Biochemist: The surface this antibody Fv covers is a stretch of strands and loops, with hydrophobic side chains among charged ones, on ribosomal protein uL16c from Landoltia punctata.

The target: MLSPKRTRFRKQHRGRMKGKSYRGNHISFGRYALQAVEPAWITARQIEAGRRAISRYARRGGKIWVRLFPDKRVTLRPAETRMGSGKGSPEYWVSVVKPGRILYEIGGVSETVARTAMLLAASKMPIRTQFIIEE

The starting binder: VH: QVQLVQSGAEVKKPGASVKVSCKASGYDFTEYLINWMRQAPGQGLEWMGWIFPGDGATTYADKFQGRVTFTLDTSISTAYMELSRLRSDDTAVYYCARTHPFFVRGRFDKWGQGTLVTVSS VL: DVVMTQSPLSLPVTLGQPASISCRSSQSLDDEDGFIFLHWYLQKPGQSPQLLIYLASYRLWGVPDRFSGSGSGTDFTLKISRVEAEDVGVYYCMQAFQNPLTFGQGTKLEIK

Predicted starting complex, target first:
């Protein structure tokens, strides 16, 4: 399970400009990738499910890169007093994803194997994705 | 296939309560919020709040706080909305709709068919 | 509460012609990550609302590409490049930036 360490957690305050994010939009490590085509908050659990789907299908063939890191903490509602409401909503770690973001890469396998592995990973994502090949 | 199926139309007198059901199928009921909206005849949509089947947490719009209650029966994948102390201006079609708690707020990708509640003396 | 104001409220259109609907919010709907919490719904006659566009500009899967959304901050637009008979109904913008979630008054699109 991917999650940030708690020792340096500080809420990120990012001013946001218009337009799409361009970070992580290109294949950097492998020959094939799975790319987001919709915005999402992808949980650490979903990221791991996708990684396992690729790993299981590819077995020991090739190398897998996970391009997401779940660095944002979220809850369903603001924290309430612990005494007043008992257990509050769970906290989750998510990666903020914009269209174009590379989610996974794979190399050292055939295109047929890569395409199928990435289809399995896509089924674990909360959004539509596309398979891309290094240019 | 994802469906939300609501209970049938109801006619009530002022001061009574009504309980509308919303039965989900085709997906994991515990993974999505159930939101409730209403629409008075010839008018727009009004959000009433949500319940999360995963843990039972609720949020009510302030306008309905104290009159509306959301409940669940997870064994039959059903959410309920109960509105008490009914008034004639509560006459509306009541809708349930789902959204994923961590995908996008307010992205209601599936709606129930609506339940007409008529409040008249 | 965030007030959502639509114009026009009635929009008669000739088949095959473009249509444009404006929505304005009483405060910015941009969040800290650059997402814009403005959604567009269509309610066809006798039906439940259906989502068309979310986060101002993203088309839900299955929505025809003649629908497009744009805008940021407080001003938003839904465009239909060529109106078809199936597009008749009431269009609502809705903000999901903060509770309570609020809808515009609706724009009734009709074929003239």
């Amino acid at each position: 399970m991917l999650s940030p360490k708690r020792t340096r957690f500080r809420k990120q305050h990012r001013g946001r400009m218009k337009g799409k994010s361009y970070r992580g939009n290109h294949i950097s490590f492998g020959r094939y990738a799975l790319q987001a085509v919709e915005p999402a908050w992808i949980t650490a659990r979903q990221i791991e499910a996708g990684r396992r789907a690729i790993s299981r299908y590819a077995r020991r063939g090739g190398k897998i890169w996970v391009r997401l890191f779940p660095d944002k903490r979220v809850t369903l509602r603001p924290a309430e007093t612990r005494m007043g409401s008992g257990k509050g909503s769970p906290e989750y770690w998510v990666s903020v994803v914009k269209p174009g973001r590379i989610l996974y890469e794979i190399g050292g396998v055939s295109e047929t194997v890569a395409r199928t592995a990435m289809l399995l990973a896509a089924s674990k994502m909360p959004i539509r994705t596309q398979f891309i090949i290094e240019e | 296939q994802v469906q939300l199926v609501q209970s049938g139309a109801e006619v009530k007198k002022p001061g009574a309560s009504v309980k509308v059901s919303c039965k989900a199928s085709g997906y994991d009921f515990t993974e999505y919020l159930i939101n409730w909206m209403r629409q008075a005849p010839g008018q727009g949509l009004e959000w009433m709040g949500w319940i999360f089947p995963g843990d039972g947490a609720t949020t009510y719009a302030d306008k309905f706080q104290g009159r509306v209650t959301f409940t669940l029966d997870t064994s039959i994948s059903t959410a309920y909305m109960e509105l008490s102390r009914l008034r004639s201006d509560d006459t509306a079609v009541y809708y349930c709709a789902r959204t994923h708690p961590f995908f996008v707020r307010g992205r209601f990708d599936k709606w129930g068919q609506g339940t007409l509640v008529t409040v008249s003396s | 509460d965030v007030v959502m104001t639509q114009s026009p409220l009635s929009l008669p259109v000739t088949l095959g012609q473009p249509a444009s609907i404006s929505c304005r919010s009483s405060q910015s709907l941009d969040d800290e990550d650059g997402f814009i919490f403005l959604h567009w719904y269509l309610q066809k006659p006798g039906q439940s609302p259906q989502l068309l566009i979310y986060l101002a500009s993203y088309r839900l899967w299955g929505v025809p590409d003649r629908f497009s959304g744009s805008g940021s901050g407080t001003d938003f637009t839904l465009k239909i490049s060529r109106v078809e008979a199936e597009d008749v109904g009431v269009y609502y913008c809705m903000q999901a930036f903060q509770n309570p979630l609020t809808f515009g008054q609706g724009t009734k699109l009709e074929i003239k």

Structural biologist: Every structure and binding effect here is computed, not measured. Binder residues carry H: for heavy or L: for light, numbered sequentially along each chain; target residues have no prefix.

Biochemist: Where does a mutant with leucine in place of H:Phe103, tryptophan in place of L:Gly34 and glutamate in place of L:Trp61 stand against the start?

Structural biologist: Behind it, by prediction. Originally H:Phe103 rests on Ala40 and Ile127, L:Trp61 lies against Arg128, and L:Gly34 grazes Arg16. The mutant cannot be placed reliably, so contacts offer no explanation. The start remains the running best.

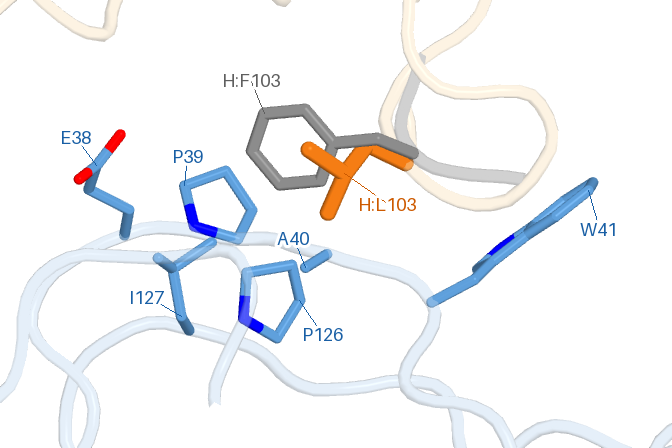
Leucine in place of H:Phe103 near Ala40 and Ile127, with the old side chain gray, the new orange and target residues blue. Only one of the repeated predictions is pictured each time, with dashes for its possible hydrogen bonds; the discussion ignores those that don't recur across predictions.

Biochemist: With glutamate in place of H:Gly54 and arginine in place of H:His100, is affinity lost or gained?

Structural biologist: Predicted affinity is gained, and both mutations carry forward. Neither old residue holds a steady contact. Now H:Arg100 in CDR-H3 reaches Pro126, and H:Glu54 in CDR-H2 brushes Tyr92. Longer side chains may bridge gaps, though neither is tested alone.

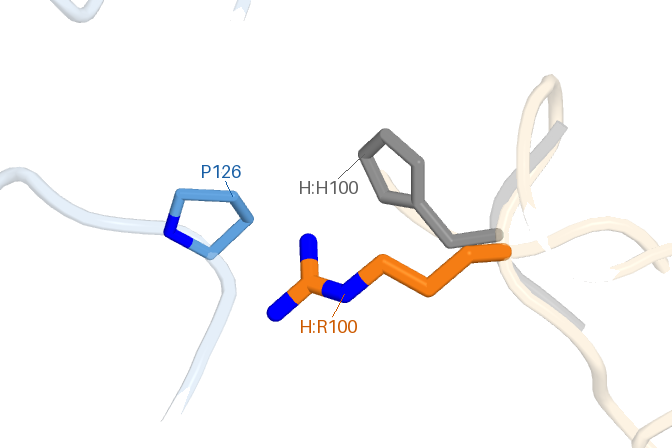
Arginine in place of H:His100, beside Pro126.

Biochemist: Is leucine in place of each of H:Ala57, H:Phe102 and H:Phe103 favourable or unfavourable?

Structural biologist: Slightly favourable in the model, making this the running best. H:Leu57 skims Leu76, Arg77 and Pro90, where alanine only grazes Arg77. H:Leu102 keeps Leu76 and Tyr92 but releases Trp41 and Thr75, while H:Leu103 retains Pro39, Ala40 and Trp41. Aromatic rings seem dispensable on this hydrophobic patch.

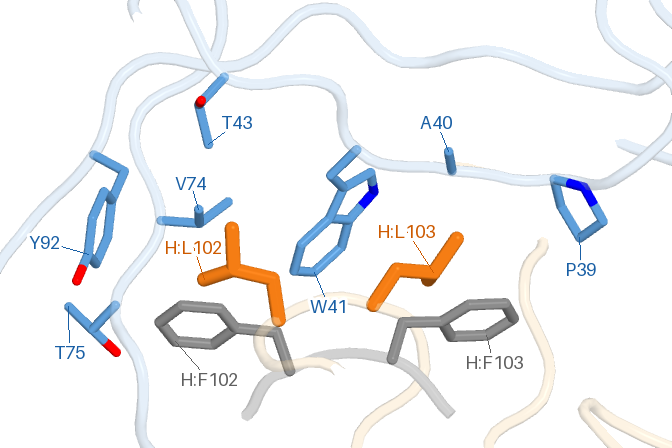
Leucines in place of H:Phe102 and H:Phe103, near Pro39, Trp41 and Tyr92.

Biochemist: Do tyrosine in place of L:Asp31 and isoleucine in place of L:Gln98 leave affinity intact?

Structural biologist: Yes, predicted affinity is about the same, and neither is kept. Marginal contacts become packing, tyrosine on Trp41 and isoleucine on Glu80 and Thr81. However, H:Trp50 loses Leu76, perhaps cancelling the benefit.

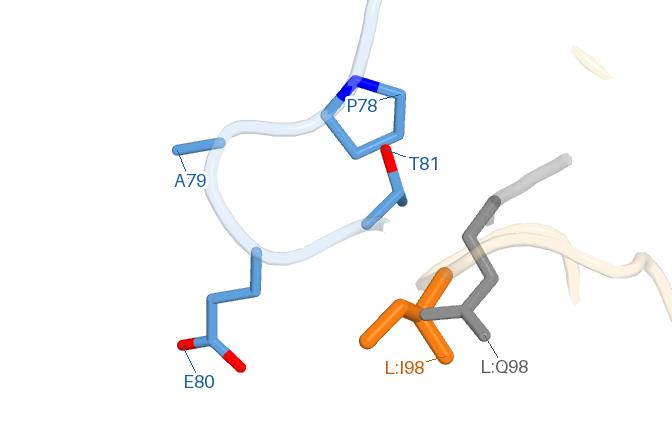
Isoleucine in place of L:Gln98, near Glu80 and Thr81.

Biochemist: What would you expect from tryptophan in place of H:Glu54 and glutamate in place of L:Phe35?

Structural biologist: Expect far weaker binding; the running best stands. In it, H:Glu54 forms a salt bridge with Arg45, and L:Phe35 covers Pro39, Val96 and Lys98. Losing both a charge pair and hydrophobic cover could be costly, but the mutant has no dependable structure to confirm that.

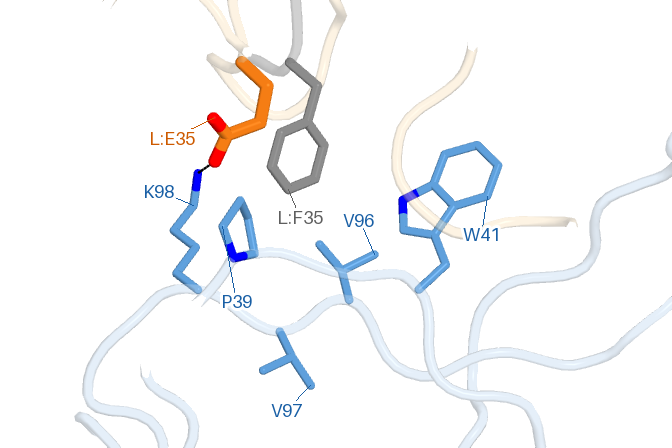
Glutamate in place of L:Phe35, near Pro39, Val96 and Lys98.

Biochemist: Evaluate lysine in place of H:Trp50: better, worse or equivalent?

Structural biologist: A worse binder, as computed, and it is dropped. Tryptophan's packing on Leu76 gives way to a salt bridge with Glu80. The binder shifts, losing the H:Thr58 backbone hydrogen bond to Arg77 and H:Arg100's packing on Pro126. The large ring probably helps seat the heavy chain.

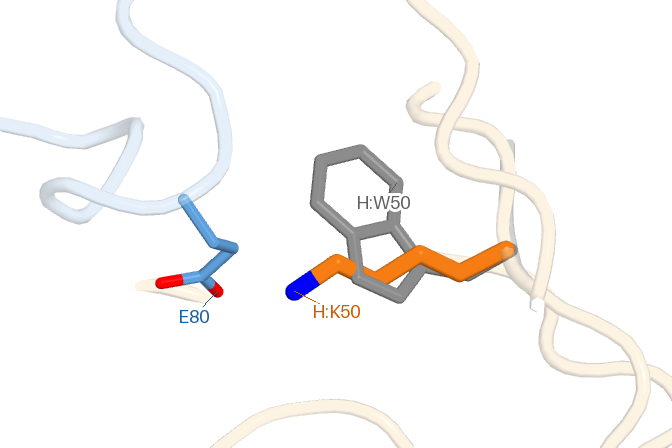
Lysine in place of H:Trp50 near Glu80, with the old binder laid onto the new pose.

Biochemist: Where does tryptophan in place of L:Tyr58 stand against the running best?

Structural biologist: Behind in predicted binding, so tyrosine stays. Both rings lie on Pro39 and Pro99, and tryptophan adds Gly19. The contacts don't explain the decline.

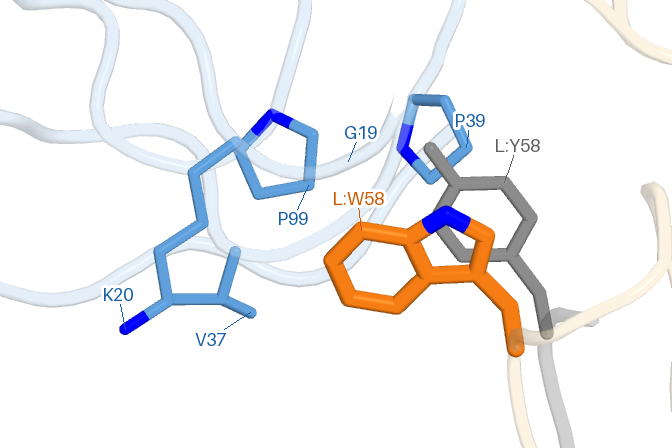
Tryptophan in place of L:Tyr58, near Gly19, Pro39 and Pro99.

Biochemist: Does a mutant with valine in place of H:Arg105 and tryptophan in place of L:Gly34 lose or gain affinity?

Structural biologist: It is predicted to lose affinity and is set aside. Valine settles on Pro78, which arginine only brushes. Tryptophan replaces glycine's faint contacts with broad packing around Met17, Lys18 and Lys98. Yet neighbouring L:Asp33 loses Val96 and its backbone hydrogen bond to Lys98, and H:Thr58 loses Arg77. The added bulk may disturb CDR-L1.

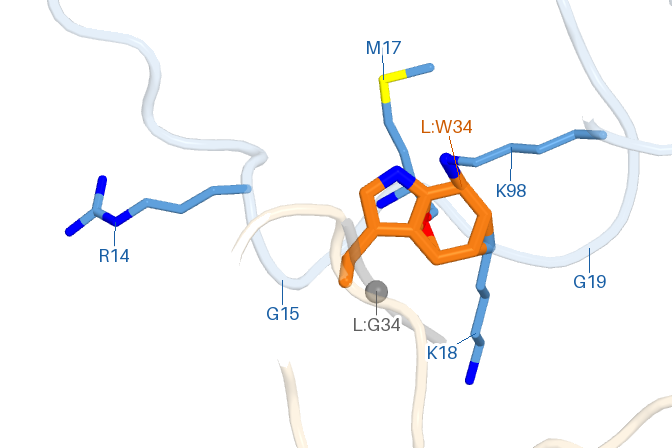
Tryptophan in place of L:Gly34, near Met17, Lys18 and Lys98.

Biochemist: Is leucine in place of H:Val104 favourable or unfavourable?

Structural biologist: Favourable, by prediction, and it joins the running best. Valine has no stable contact here, while leucine lightly touches Pro39, Pro126 and Ile127. Its extra carbon may fill a hydrophobic gap, though such slight contacts are thin evidence.

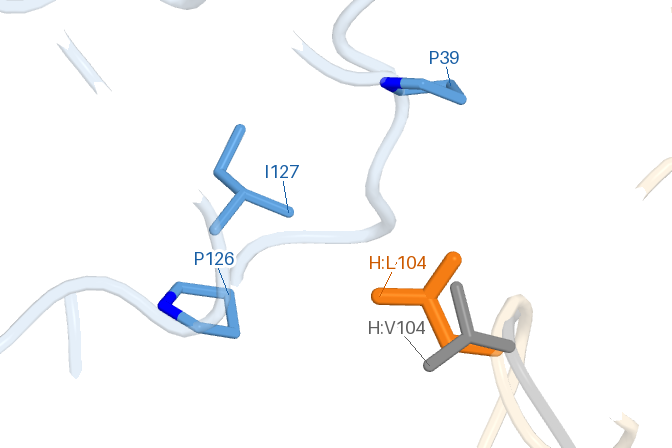
Leucine in place of H:Val104, near Pro39, Pro126 and Ile127.

Biochemist: Is affinity intact with tyrosine in place of H:Thr58 and methionine in place of H:Leu103?

Structural biologist: No, modelled affinity drops sharply, and neither stays. Methionine keeps leucine's partners, but tyrosine lacks threonine's backbone hydrogen bond to Arg77. H:Leu57 also loses Arg77, and the L:Glu32 salt bridge to Lys72 breaks. Disruption around Arg77 is plausible, although either mutation could be responsible.

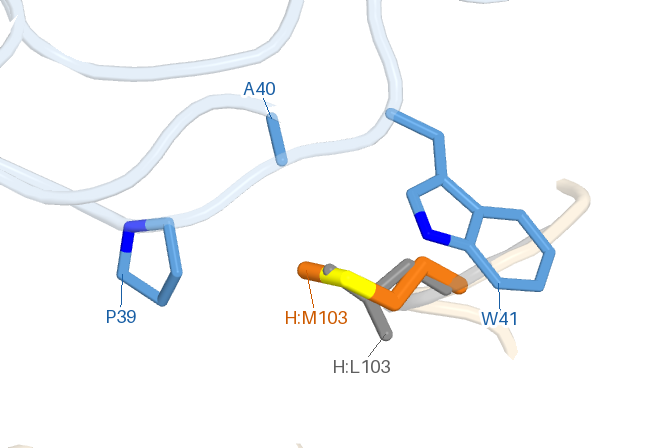
Methionine in place of H:Leu103, near Pro39, Ala40 and Trp41.

Biochemist: What would you expect from alanine in place of H:Leu57, asparagine in place of H:Arg105 and aspartate in place of L:Asn99?

Structural biologist: Expect weaker binding, so nothing carries forward. In the running best, H:Leu57 sits against Leu76, Arg77 and Pro90, and H:Arg105 against Pro78. The shorter replacements surrender that packing, and the Arg45 salt bridge disappears. L:Asp99 meets Pro78, where asparagine only grazes Ala79, but apparently cannot compensate.

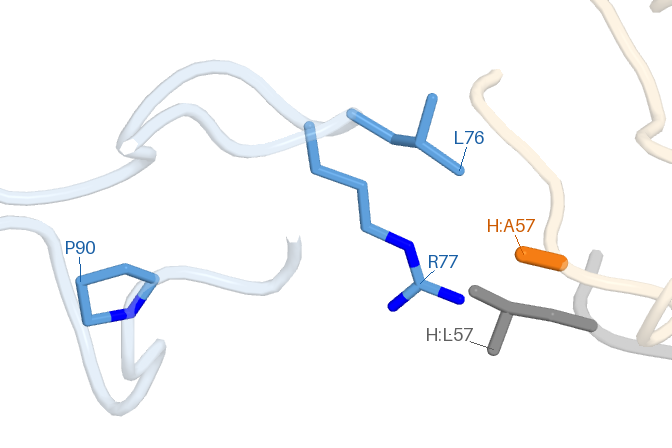
Alanine in place of H:Leu57, near Leu76, Arg77 and Pro90.

Biochemist: Evaluate aspartate in place of H:Glu54, alanine in place of H:Leu57 and histidine in place of H:Arg100.

Structural biologist: A far worse binder in the prediction, and it is discarded. The binder shifts and all three positions lose steady contact, including the Arg45 salt bridge, leucine's packing and arginine's hydrogen bonds to the Met125 and Pro126 backbone. Aspartate keeps the charge, so reach may be what it lacks.

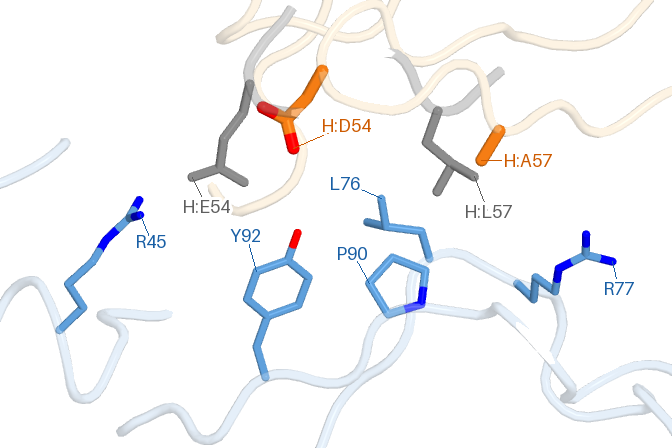
Alanine in place of H:Leu57 and aspartate in place of H:Glu54, near Arg45, Leu76 and Arg77.

Biochemist: Where does alanine in place of H:Thr59 stand?

Structural biologist: About level in predicted binding, so the running best is unchanged. Threonine's hydrogen bond to Arg77 goes, leaving light contacts with Arg77, Met83 and Gly84. Nearby binder residues trade Arg77 for Ser85 and Lys87, which may compensate.

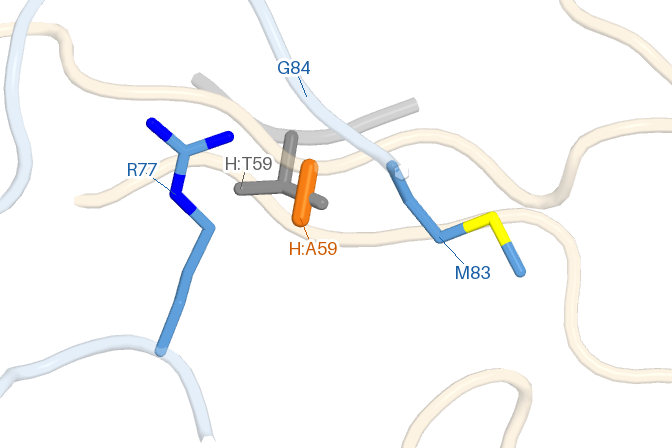
Alanine in place of H:Thr59, near Arg77, Met83 and Gly84.

Biochemist: With aspartate in place of H:Thr59, tyrosine in place of H:Leu102 and valine in place of H:Leu103, is affinity lost or gained?

Structural biologist: A large loss is predicted, and none is kept. Aspartate replaces the hydrogen bond with salt bridges to Arg77 and Arg82, and tyrosine hydrogen-bonds to Tyr92. But H:Tyr102 loses Trp41, H:Val103 loses Pro39 and H:Glu54 loses Arg45. The new polar contacts apparently don't repay those losses.

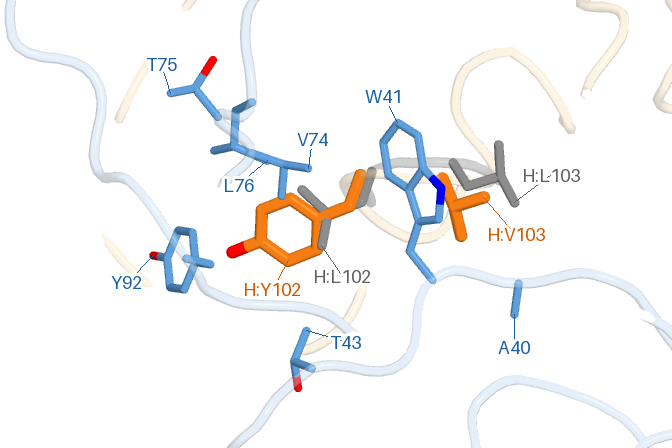
Tyrosine in place of H:Leu102 and valine in place of H:Leu103, near Trp41, Leu76 and Tyr92.

Biochemist: Which design is best overall?

Structural biologist: The one carrying H:Glu54, H:Leu57, H:Arg100, H:Leu102, H:Leu103 and H:Leu104. It is predicted to bind far better than the start, with a confidently modelled interface.

Its sequence: VH: QVQLVQSGAEVKKPGASVKVSCKASGYDFTEYLINWMRQAPGQGLEWMGWIFPEDGLTTYADKFQGRVTFTLDTSISTAYMELSRLRSDDTAVYYCARTRPLLLRGRFDKWGQGTLVTVSS VL: DVVMTQSPLSLPVTLGQPASISCRSSQSLDDEDGFIFLHWYLQKPGQSPQLLIYLASYRLWGVPDRFSGSGSGTDFTLKISRVEAEDVGVYYCMQAFQNPLTFGQGTKLEIK

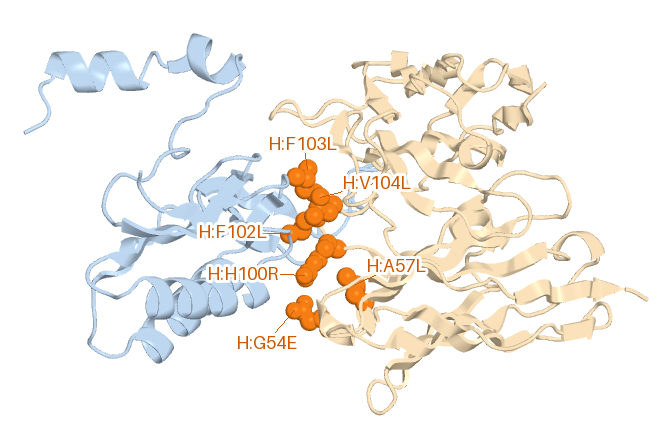
The final complex, target pale blue and binder pale orange, with side chains that differ from the start as orange spheres.

Biochemist: What does this target want from a binder?

Structural biologist: The predictions favour hydrophobic cover on two patches. Around Leu76 sit H:Trp50, H:Phe52, H:Leu57 and H:Leu102. Around Pro39 sit H:Leu103, L:Phe35, L:Tyr54, L:Leu55 and L:Tyr58, with H:Leu104 at the edge. They also favour charged side chains with enough reach: H:Glu54 to Arg45, H:Arg100 to the Met125 and Pro126 backbone, H:Arg107 to Glu38, and L:Glu32 and L:Asp33 to Lys72. H:Thr58 and H:Thr59 hydrogen-bond to Arg77, though those bonds seem replaceable.

Single mutations support H:Leu104 and argue against lysine in place of H:Trp50 or tryptophan in place of L:Tyr58. Combined mutants warn, less specifically, against shortening H:Glu54, H:Leu57 or H:Arg100, putting a charge at L:Phe35, or adding bulk at L:Gly34 or H:Thr58. Extra contacts alone do not ensure stronger predicted binding.